# Minibinder mutations against a putative acetyltransferase

Target, a putative acetyltransferase from Actinomycetes: MDKLRIRLATTDDLPALLELYRQLARFPPGSLPTDMTTAGPVLARILGDPARRLTVAETGGQVVGTADLMIVPNLTHDGRPWAIVENVVVDHGSRRLGVGQELMTDVVRAARSAGCYKIQLLSRNDRSEAHLFYKTVGFDPSAAGFRMYLD

Starting binder: SDEEFINKFYGVMLQYLDVVLFSEDPREHKEVLETVVAEMGMTAEEQKARLDSLAAAYNSGEKKSAVLKRKVELVTEFLDILMKAAEEVDNN

Predicted structure:
């Protein structure tokens, strides 16, 4: 089995990212990926944003997972930033390889290296399996997350 | 030992968490349970009984390690998810 590698996404990853995001949106309400013509410019904006670190997990030349980290400047906590992670997904066919754990290890490492005092995410209340995963990474469900969907 | 049991179970859990995280198919969860039974050399019921006993010991203060207490909590939640899924499969 080829070694798993975590790396920054490139424009060439767009088809794989869209397929992975389809898996993320499969069950709960949420936006599905748009077509390639709409998605390309959006990806270019993400890759050009110094506050974003969109990463992919790759094995054997195939993208098998992704995570999207945002590092936010902050005036509190002695000026230390905080981080948000979104859109963590592992390809269905690549589960049992520890891909999710490697993605989150990299995200936490990047947030620490940037000097963040915390990293946070929201997980749906009905995703108890995802909650178990994030707890094993070290996240604590000690605060309520509130979400309002905007048309 | 109890520590060896807890750490082995925790390692097995980490190996299969991606399946639990990203699959909502209870048949896949049941397959993971069968693999865990094979890896641990214990039935699911035996695993659950031992984990419940350990949880009681940590909750009462009889056992003191915060690290092992946390691992018992997490592997217990893991096993509960798998057992619930297996019951769903068996009842349908």
């Amino acid at each position: 089995m080829d070694k798993l590698r975590i790396r920054l996404a490139t424009t060439d990853d767009l088809p794989a990212l869209l397929e992975l995001y389809r898996q993320l949106a499969r069950f709960p309400p949420g936006s599905l990926p748009t077509d390639m013509t709409t998605a390309g410019p959006v990806l270019a904006r993400i890759l050009g944003d110094p506050a974003r670190r969109l990463t992919v997990a790759e094995t054997g030349g195939q993208v098998v997972g992704t995570a999207d980290l945002m590092i936010v400047p902050n005036l509190t906590h002695d000026g230390r930033p905080w981080a948000i992670v979104e859109n963590v997904v592992v390809d269905h066919g690549s589960r049992r390889l520890g891909v999710g754990q490697e993605l989150m290890t990299d995200v936490v490492r990047a947030a620490r290296s940037a000097g963040c005092y915390k990293i946070q995410l929201l997980s749906r209340n009905d995703r108890s399996e995802a909650h178990l995963f994030y707890k094993t990474v070290g996240f604590d469900p000690s605060a309520a997350g509130f979400r309002m969907y905007l048309d | 030992s109890d520590e060896e049991f807890i750490n082995k179970f925790y390692g097995v859990m980490l190996q299969y968490l991606d399946v639990v995280l990203f699959s909502e198919d209870p048949r896949e969860h049941k397959e993971v349970l069968e693999t865990v039974v094979a890896e641990m050399g214990m039935t699911a019921e035996e695993q659950k009984a031992r984990l419940d006993s350990l949880a009681a010991a940590y909750n009462s203060g009889e056992k003191k390690s915060a690290v092992l207490k946390r691992k018992v909590e997490l592997v217990t939640e893991f096993l509960d998810i798998l057992m619930k899924a297996a019951e769903e499969v068996d009842n349908n």

All structures and binding outcomes here are computed predictions, and none has been measured experimentally.

## E24D

Binder loop residue E24 rests against target F27. What does shortening it do?

Result: Predicted affinity is about that of the parent, the best design so far, which stays. D24 makes no lasting contact, suggesting that touching F27 matters little.

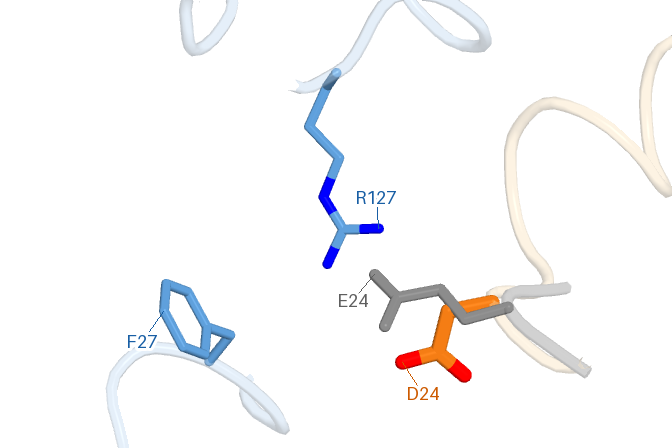
E24D near target F27 and R127, with the old side chain gray, the new one orange and target residues blue. Here and below, any dashes link polar atoms that lie close in one sampled model; only those that persist from model to model count as bonds in the text.

## E31V

E31, in binder helix 2, forms a salt bridge with target R96. How does uncharged valine compare?

Result: There is no appreciable predicted change, and the parent stays. V31 only grazes R96, so the bridge appears dispensable.

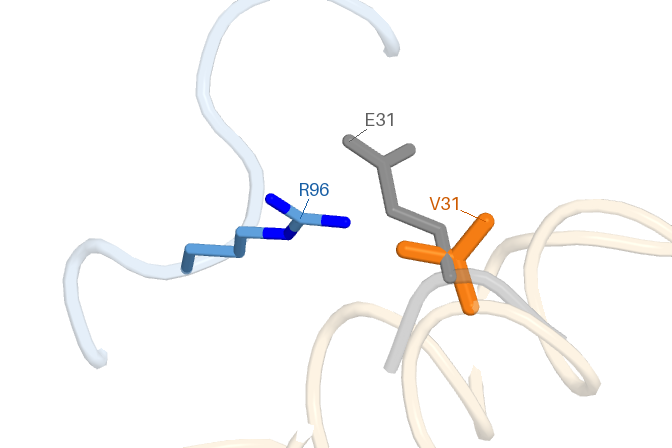
E31V beside target R96.

## L17V

In binder helix 1, L17 lies against target L132, F133 and T136. What happens with a smaller side chain?

Result: Predicted binding holds level, and the mutation is not kept. V17 loses T136 but retains L132 and F133, which may be the more important hydrophobic partners.

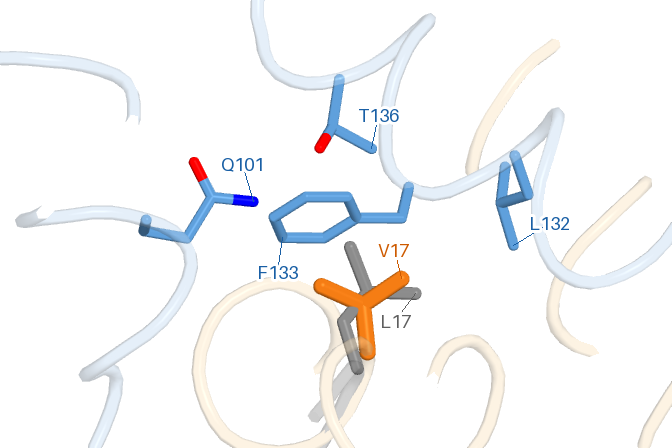
L17V with target Q101, L132, F133 and T136.

## L21M

L21, in binder helix 1, contacts target A130 and F133 and makes a backbone hydrogen bond to R127. How does methionine fare?

Result: A large predicted gain makes this variant the parent. M21 keeps those contacts and reaches target Y134, while binder V19 gains a backbone hydrogen bond with target R95. The longer, flexible side chain probably fills this hydrophobic site better.

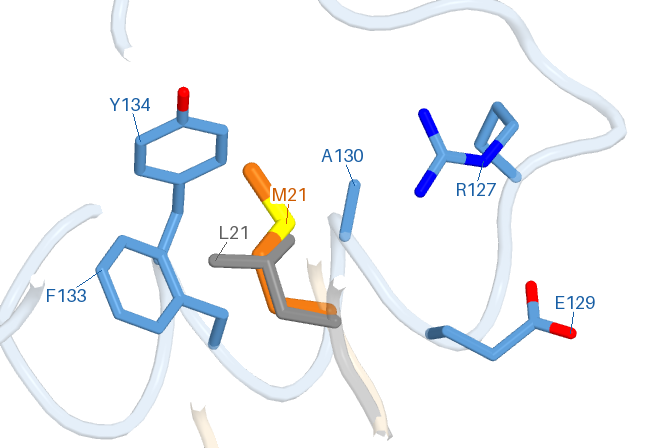
L21M with target R127, E129, A130, F133 and Y134.

## L14G/D18Y/M21D/R70K

Binder D18 hydrogen-bonds to the backbone of target V99 and G100, and M21 occupies its hydrophobic site. Binder L14 brushes target Q101 and T136, and R70 brushes K135. What follows from changing all four?

Result: Predicted affinity decreases sharply, and the variant is dropped. The binder cannot be placed reliably. Burying a charge at 21 or losing aspartate at 18 could be responsible, but neither is isolated.

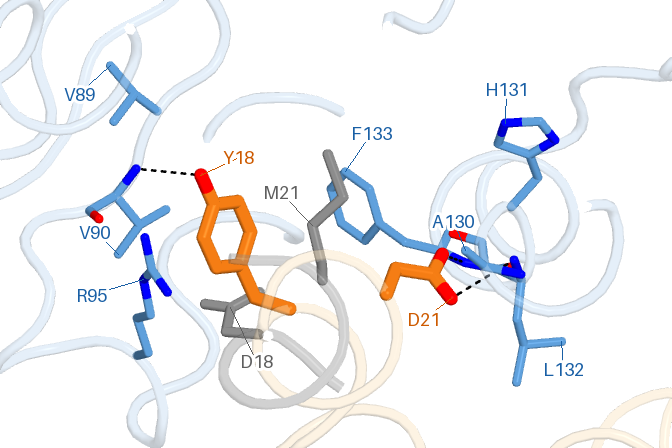
M21D and D18Y with target V89, V90, R95 and A130 to F133.

## I81H

I81, in binder helix 4, sits against target E129 and L132. Does histidine suit this spot?

Result: The predicted loss is large, so I81 stays. No dependable binding arrangement emerges. A polar ring may be a poor substitute for aliphatic packing beside L132.

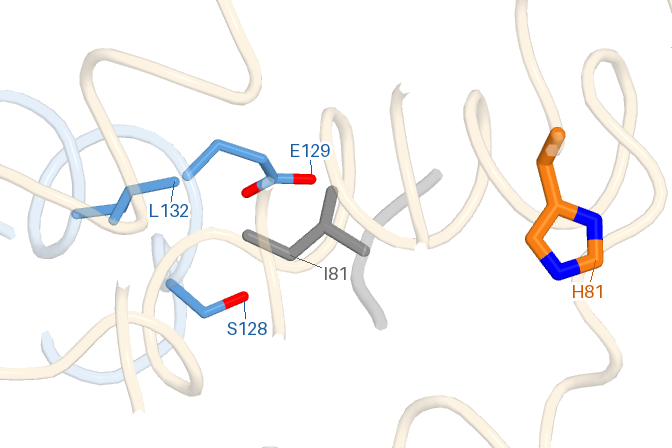
I81H, overlaid on the parent's pose, with target S128, E129 and L132.

## Y10L/M13S/L17F/V19A

Along binder helix 1, Y10 grazes target T136, M13 rests on it, L17 meets L132, F133 and T136, and V19 contacts R95 and R96. How does this reshaped helix perform?

Result: The variant is discarded after a steep predicted loss. Its position on the target is uncertain. Trimming 13 and 19 while enlarging 17 may spoil the fit, though the effects cannot be separated.

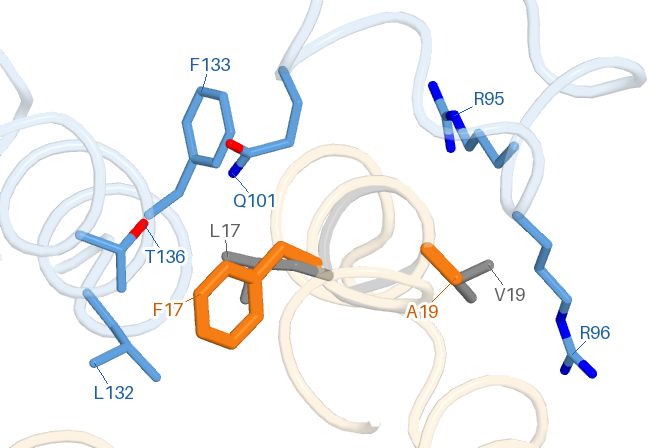
L17F and V19A with target R95, R96, Q101, L132, F133 and T136.

## R27K

R27, in binder helix 2, has no persistent contact with the target. What does swapping one positive side chain for another do?

Result: Predicted affinity increases, and K27 joins M21 in the parent. K27 also stays clear of the target. Elsewhere binder L74 gains target K135, while binder M13 and D18 lose some packing. These shifts do not explain the gain.

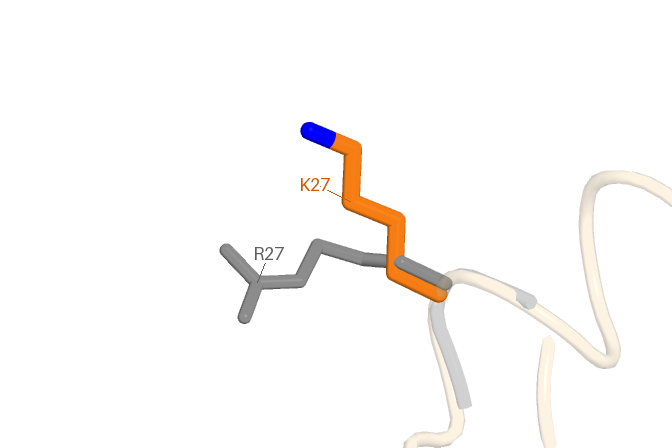
R27K, with no target residue close enough to draw.

## S23Q

Binder loop residue S23 lightly touches target R95. What comes of a longer polar side chain?

Result: Predicted affinity falls steeply, and serine stays. Q23 does form a hydrogen bond with target H92, so the contacts give no clear cause. Its extra bulk may disturb the loop next to binder F22.

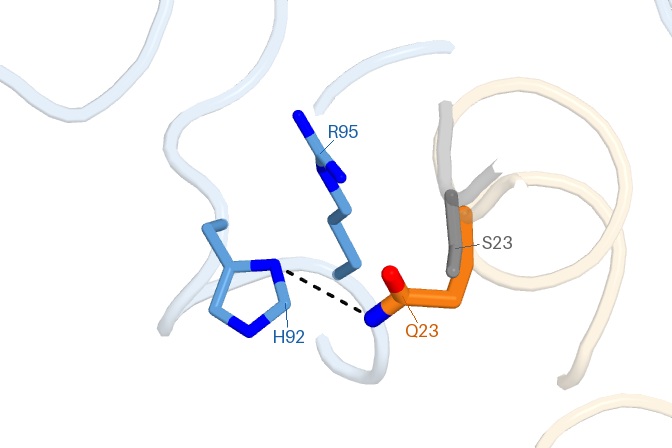
S23Q with target H92 and R95.

## L17F

Binder L17 still meets target L132, F133 and T136. How does phenylalanine fare on its own?

Result: This is a predicted loss, and leucine stays. F17 keeps the same partners, but binder F22 loses target F133 and binder L74 loses target L132, despite new contacts elsewhere. Since valine is tolerated, the ring is probably too bulky and displaces its neighbors.

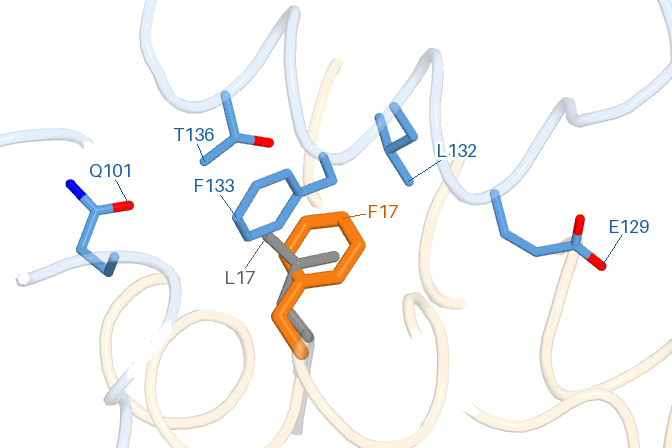
L17F with target Q101, E129, L132, F133 and T136.

## Y10F/M21L/K27R/Q47L

Binder Y10 skims target T136 and M21 contacts A130, F133 and Y134, while binder K27 and Q47 lie off the interface. What is the combined effect of these mutations?

Result: A large predicted loss leaves the parent in place. No reliable complex is modelled. Undoing both earlier gains, at 21 and 27, is a plausible cause, although the other mutations may contribute.

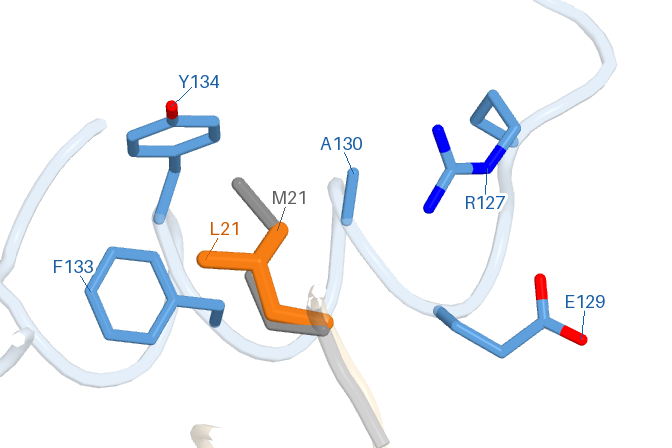
M21L with target R127, E129, A130, F133 and Y134.

## S1G

S1, at the binder's N-terminus, is out of contact with the target. Does glycine change anything?

Result: Predicted affinity is essentially unchanged, and the parent stays. G1 makes no contact either, and a new touch between binder E24 and target R26 brings no evident benefit.

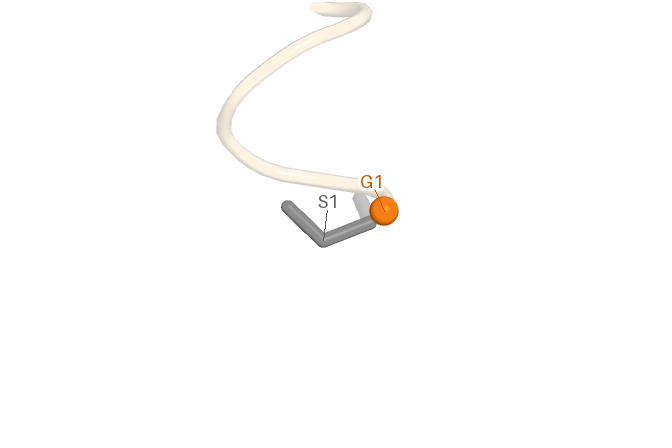
S1G, with no target residue within drawing range.

## D18N

Binder D18 lies against target R95 and hydrogen-bonds to the backbone of V99 and G100. How does its neutral counterpart compare?

Result: Predicted affinity decreases greatly, so aspartate stays. N18 keeps those contacts and adds a hydrogen bond to target Q101, though binder F22 loses target F133. V99 and G100 begin a target helix, where exposed backbone NH groups favor a negative charge. Losing that charge is the likely cost.

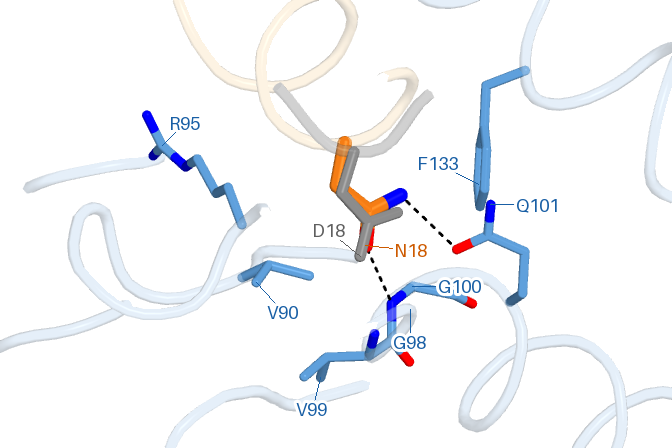
D18N with target V90, R95, G98 to Q101 and F133.

## D18E/M21F/R70S/F78M

Binder D18 meets the start of that target helix, and M21 reaches target Y134. In binder helix 4, R70 grazes target K135 and F78 contacts L132. What happens when all four change?

Result: The predicted loss is severe, and the variant is set aside. Its placement is unresolved. Glutamate keeps the charge but may be too long, and a rigid ring at 21 may not fit. No single mutation can be blamed.

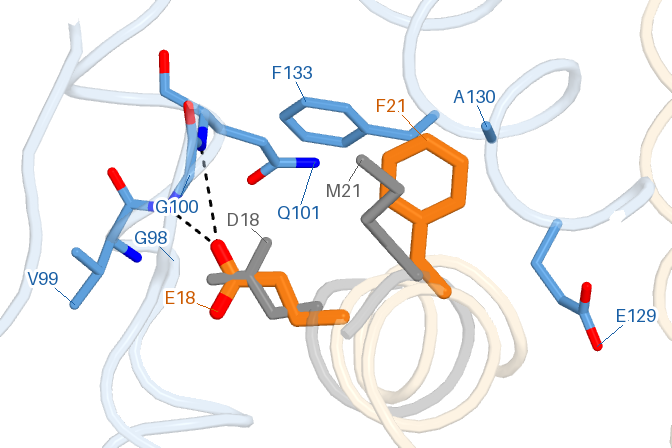
D18E and M21F with target G98 to Q101, E129, A130 and F133.

## S65D

Binder S65 lies in a loop off the interface. What does a negative charge do here?

Result: The prediction is about even, and the parent is retained. D65 also finds no target partner, which probably explains the tolerance.

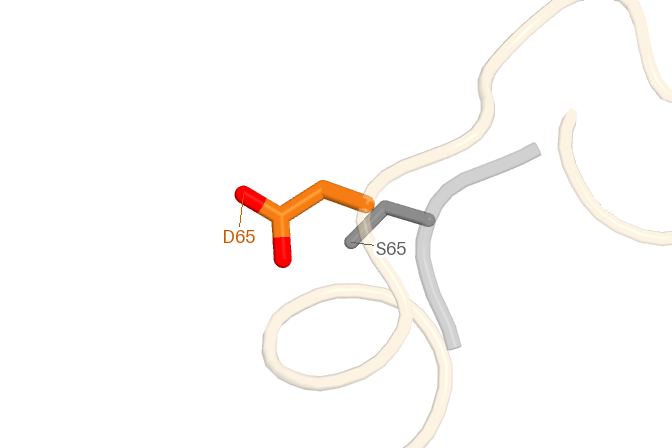
S65D, with no nearby target residue to show.

## E24D/Q47L/S65D/E77M

Binder E24 now touches target A25, while binder Q47 and S65 lie off the interface. E77, in binder helix 4, contacts target L132 and forms a salt bridge with K135. How does this combination fare?

Result: A predicted gain carries all four mutations into the parent. M77 trades the salt bridge for packing against target H131, L132 and K135. D24 forms a salt bridge with target R26, binder R70 hydrogen-bonds to the K135 backbone, and L47 and D65 make no contact. E24D and S65D were each neutral alone, making broader nonpolar contact at 77 an attractive explanation, but no variant isolates it.

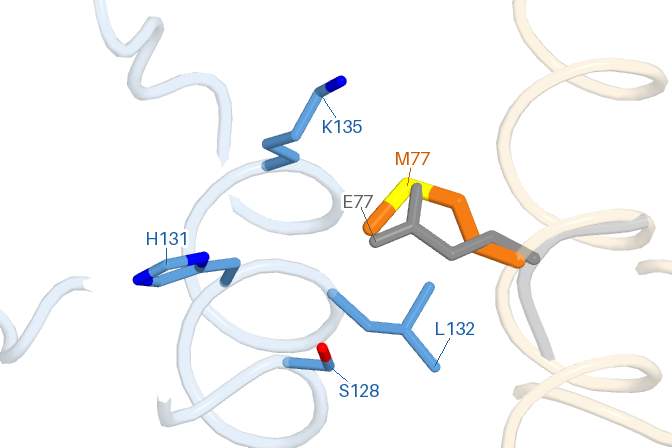
E77M with target S128, H131, L132 and K135.

## L14M/M21A/R70T/V75L

Binder L14 makes a backbone hydrogen bond to target Q101, and M21 contacts A130, F133 and Y134. Binder R70 bonds to the target K135 backbone and pairs with D140, while V75 touches no target residue. What does this set do?

Result: Predicted affinity decreases markedly, and the parent stands. M14 adds packing with target Q101 and T136, but A21 retains only F133, and neither T70 nor L75 engages the target. The emptied site at 21 and the lost R70 interactions are both plausible causes.

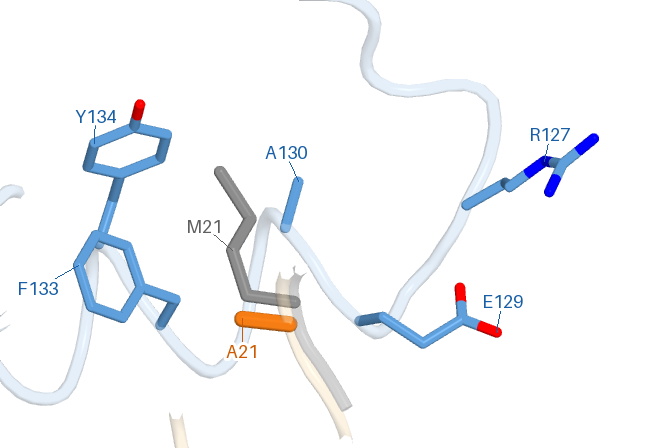
M21A with target R127, E129, A130, F133 and Y134.

## What the predictions favor

The best design carries L21M/E24D/R27K/Q47L/S65D/E77M and shows a large predicted gain over the start, with a confidently modelled interface.

Final binder: SDEEFINKFYGVMLQYLDVVMFSDDPKEHKEVLETVVAEMGMTAEELKARLDSLAAAYNSGEKKDAVLKRKVELVTMFLDILMKAAEEVDNN

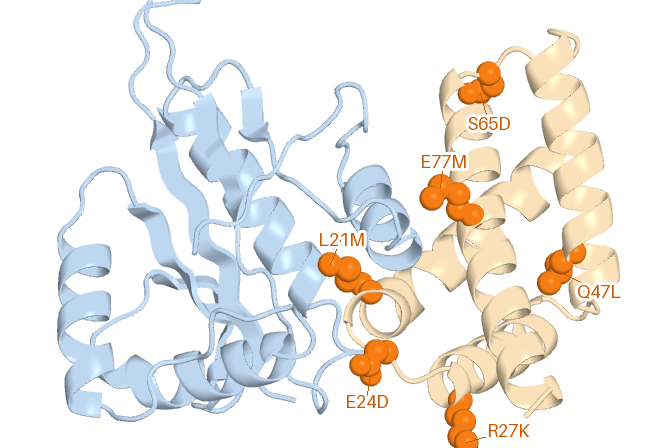
The final complex, with the target pale blue, the binder pale orange and side chains that differ from the start as orange spheres.

The predictions favor nonpolar side chains from binder helices 1 and 4 against the target helix spanning S128 to T136. Methionine is preferred at binder 21, where it reaches target Y134. Position 17 takes leucine or valine, and 81 favors isoleucine over histidine. Binder L74, M77 and F78 also surround target L132, though their individual contributions are untested.

Binder 18 favors aspartate, facing the backbone of target V99 and G100. Nearby, binder V19 and F22 make backbone hydrogen bonds to target R95, and F22, never mutated, contacts V88 to V90 and F133. Lysine at binder 27 is preferred for reasons the contacts do not reveal.

The predictions argue against a neutral amide at 18, glutamine at 23, and phenylalanine at 17 or histidine at 81. Charged, aromatic or very small residues at 21 are also suspect, although they appear only alongside other mutations. An added hydrogen bond or salt bridge does not by itself ensure a predicted gain.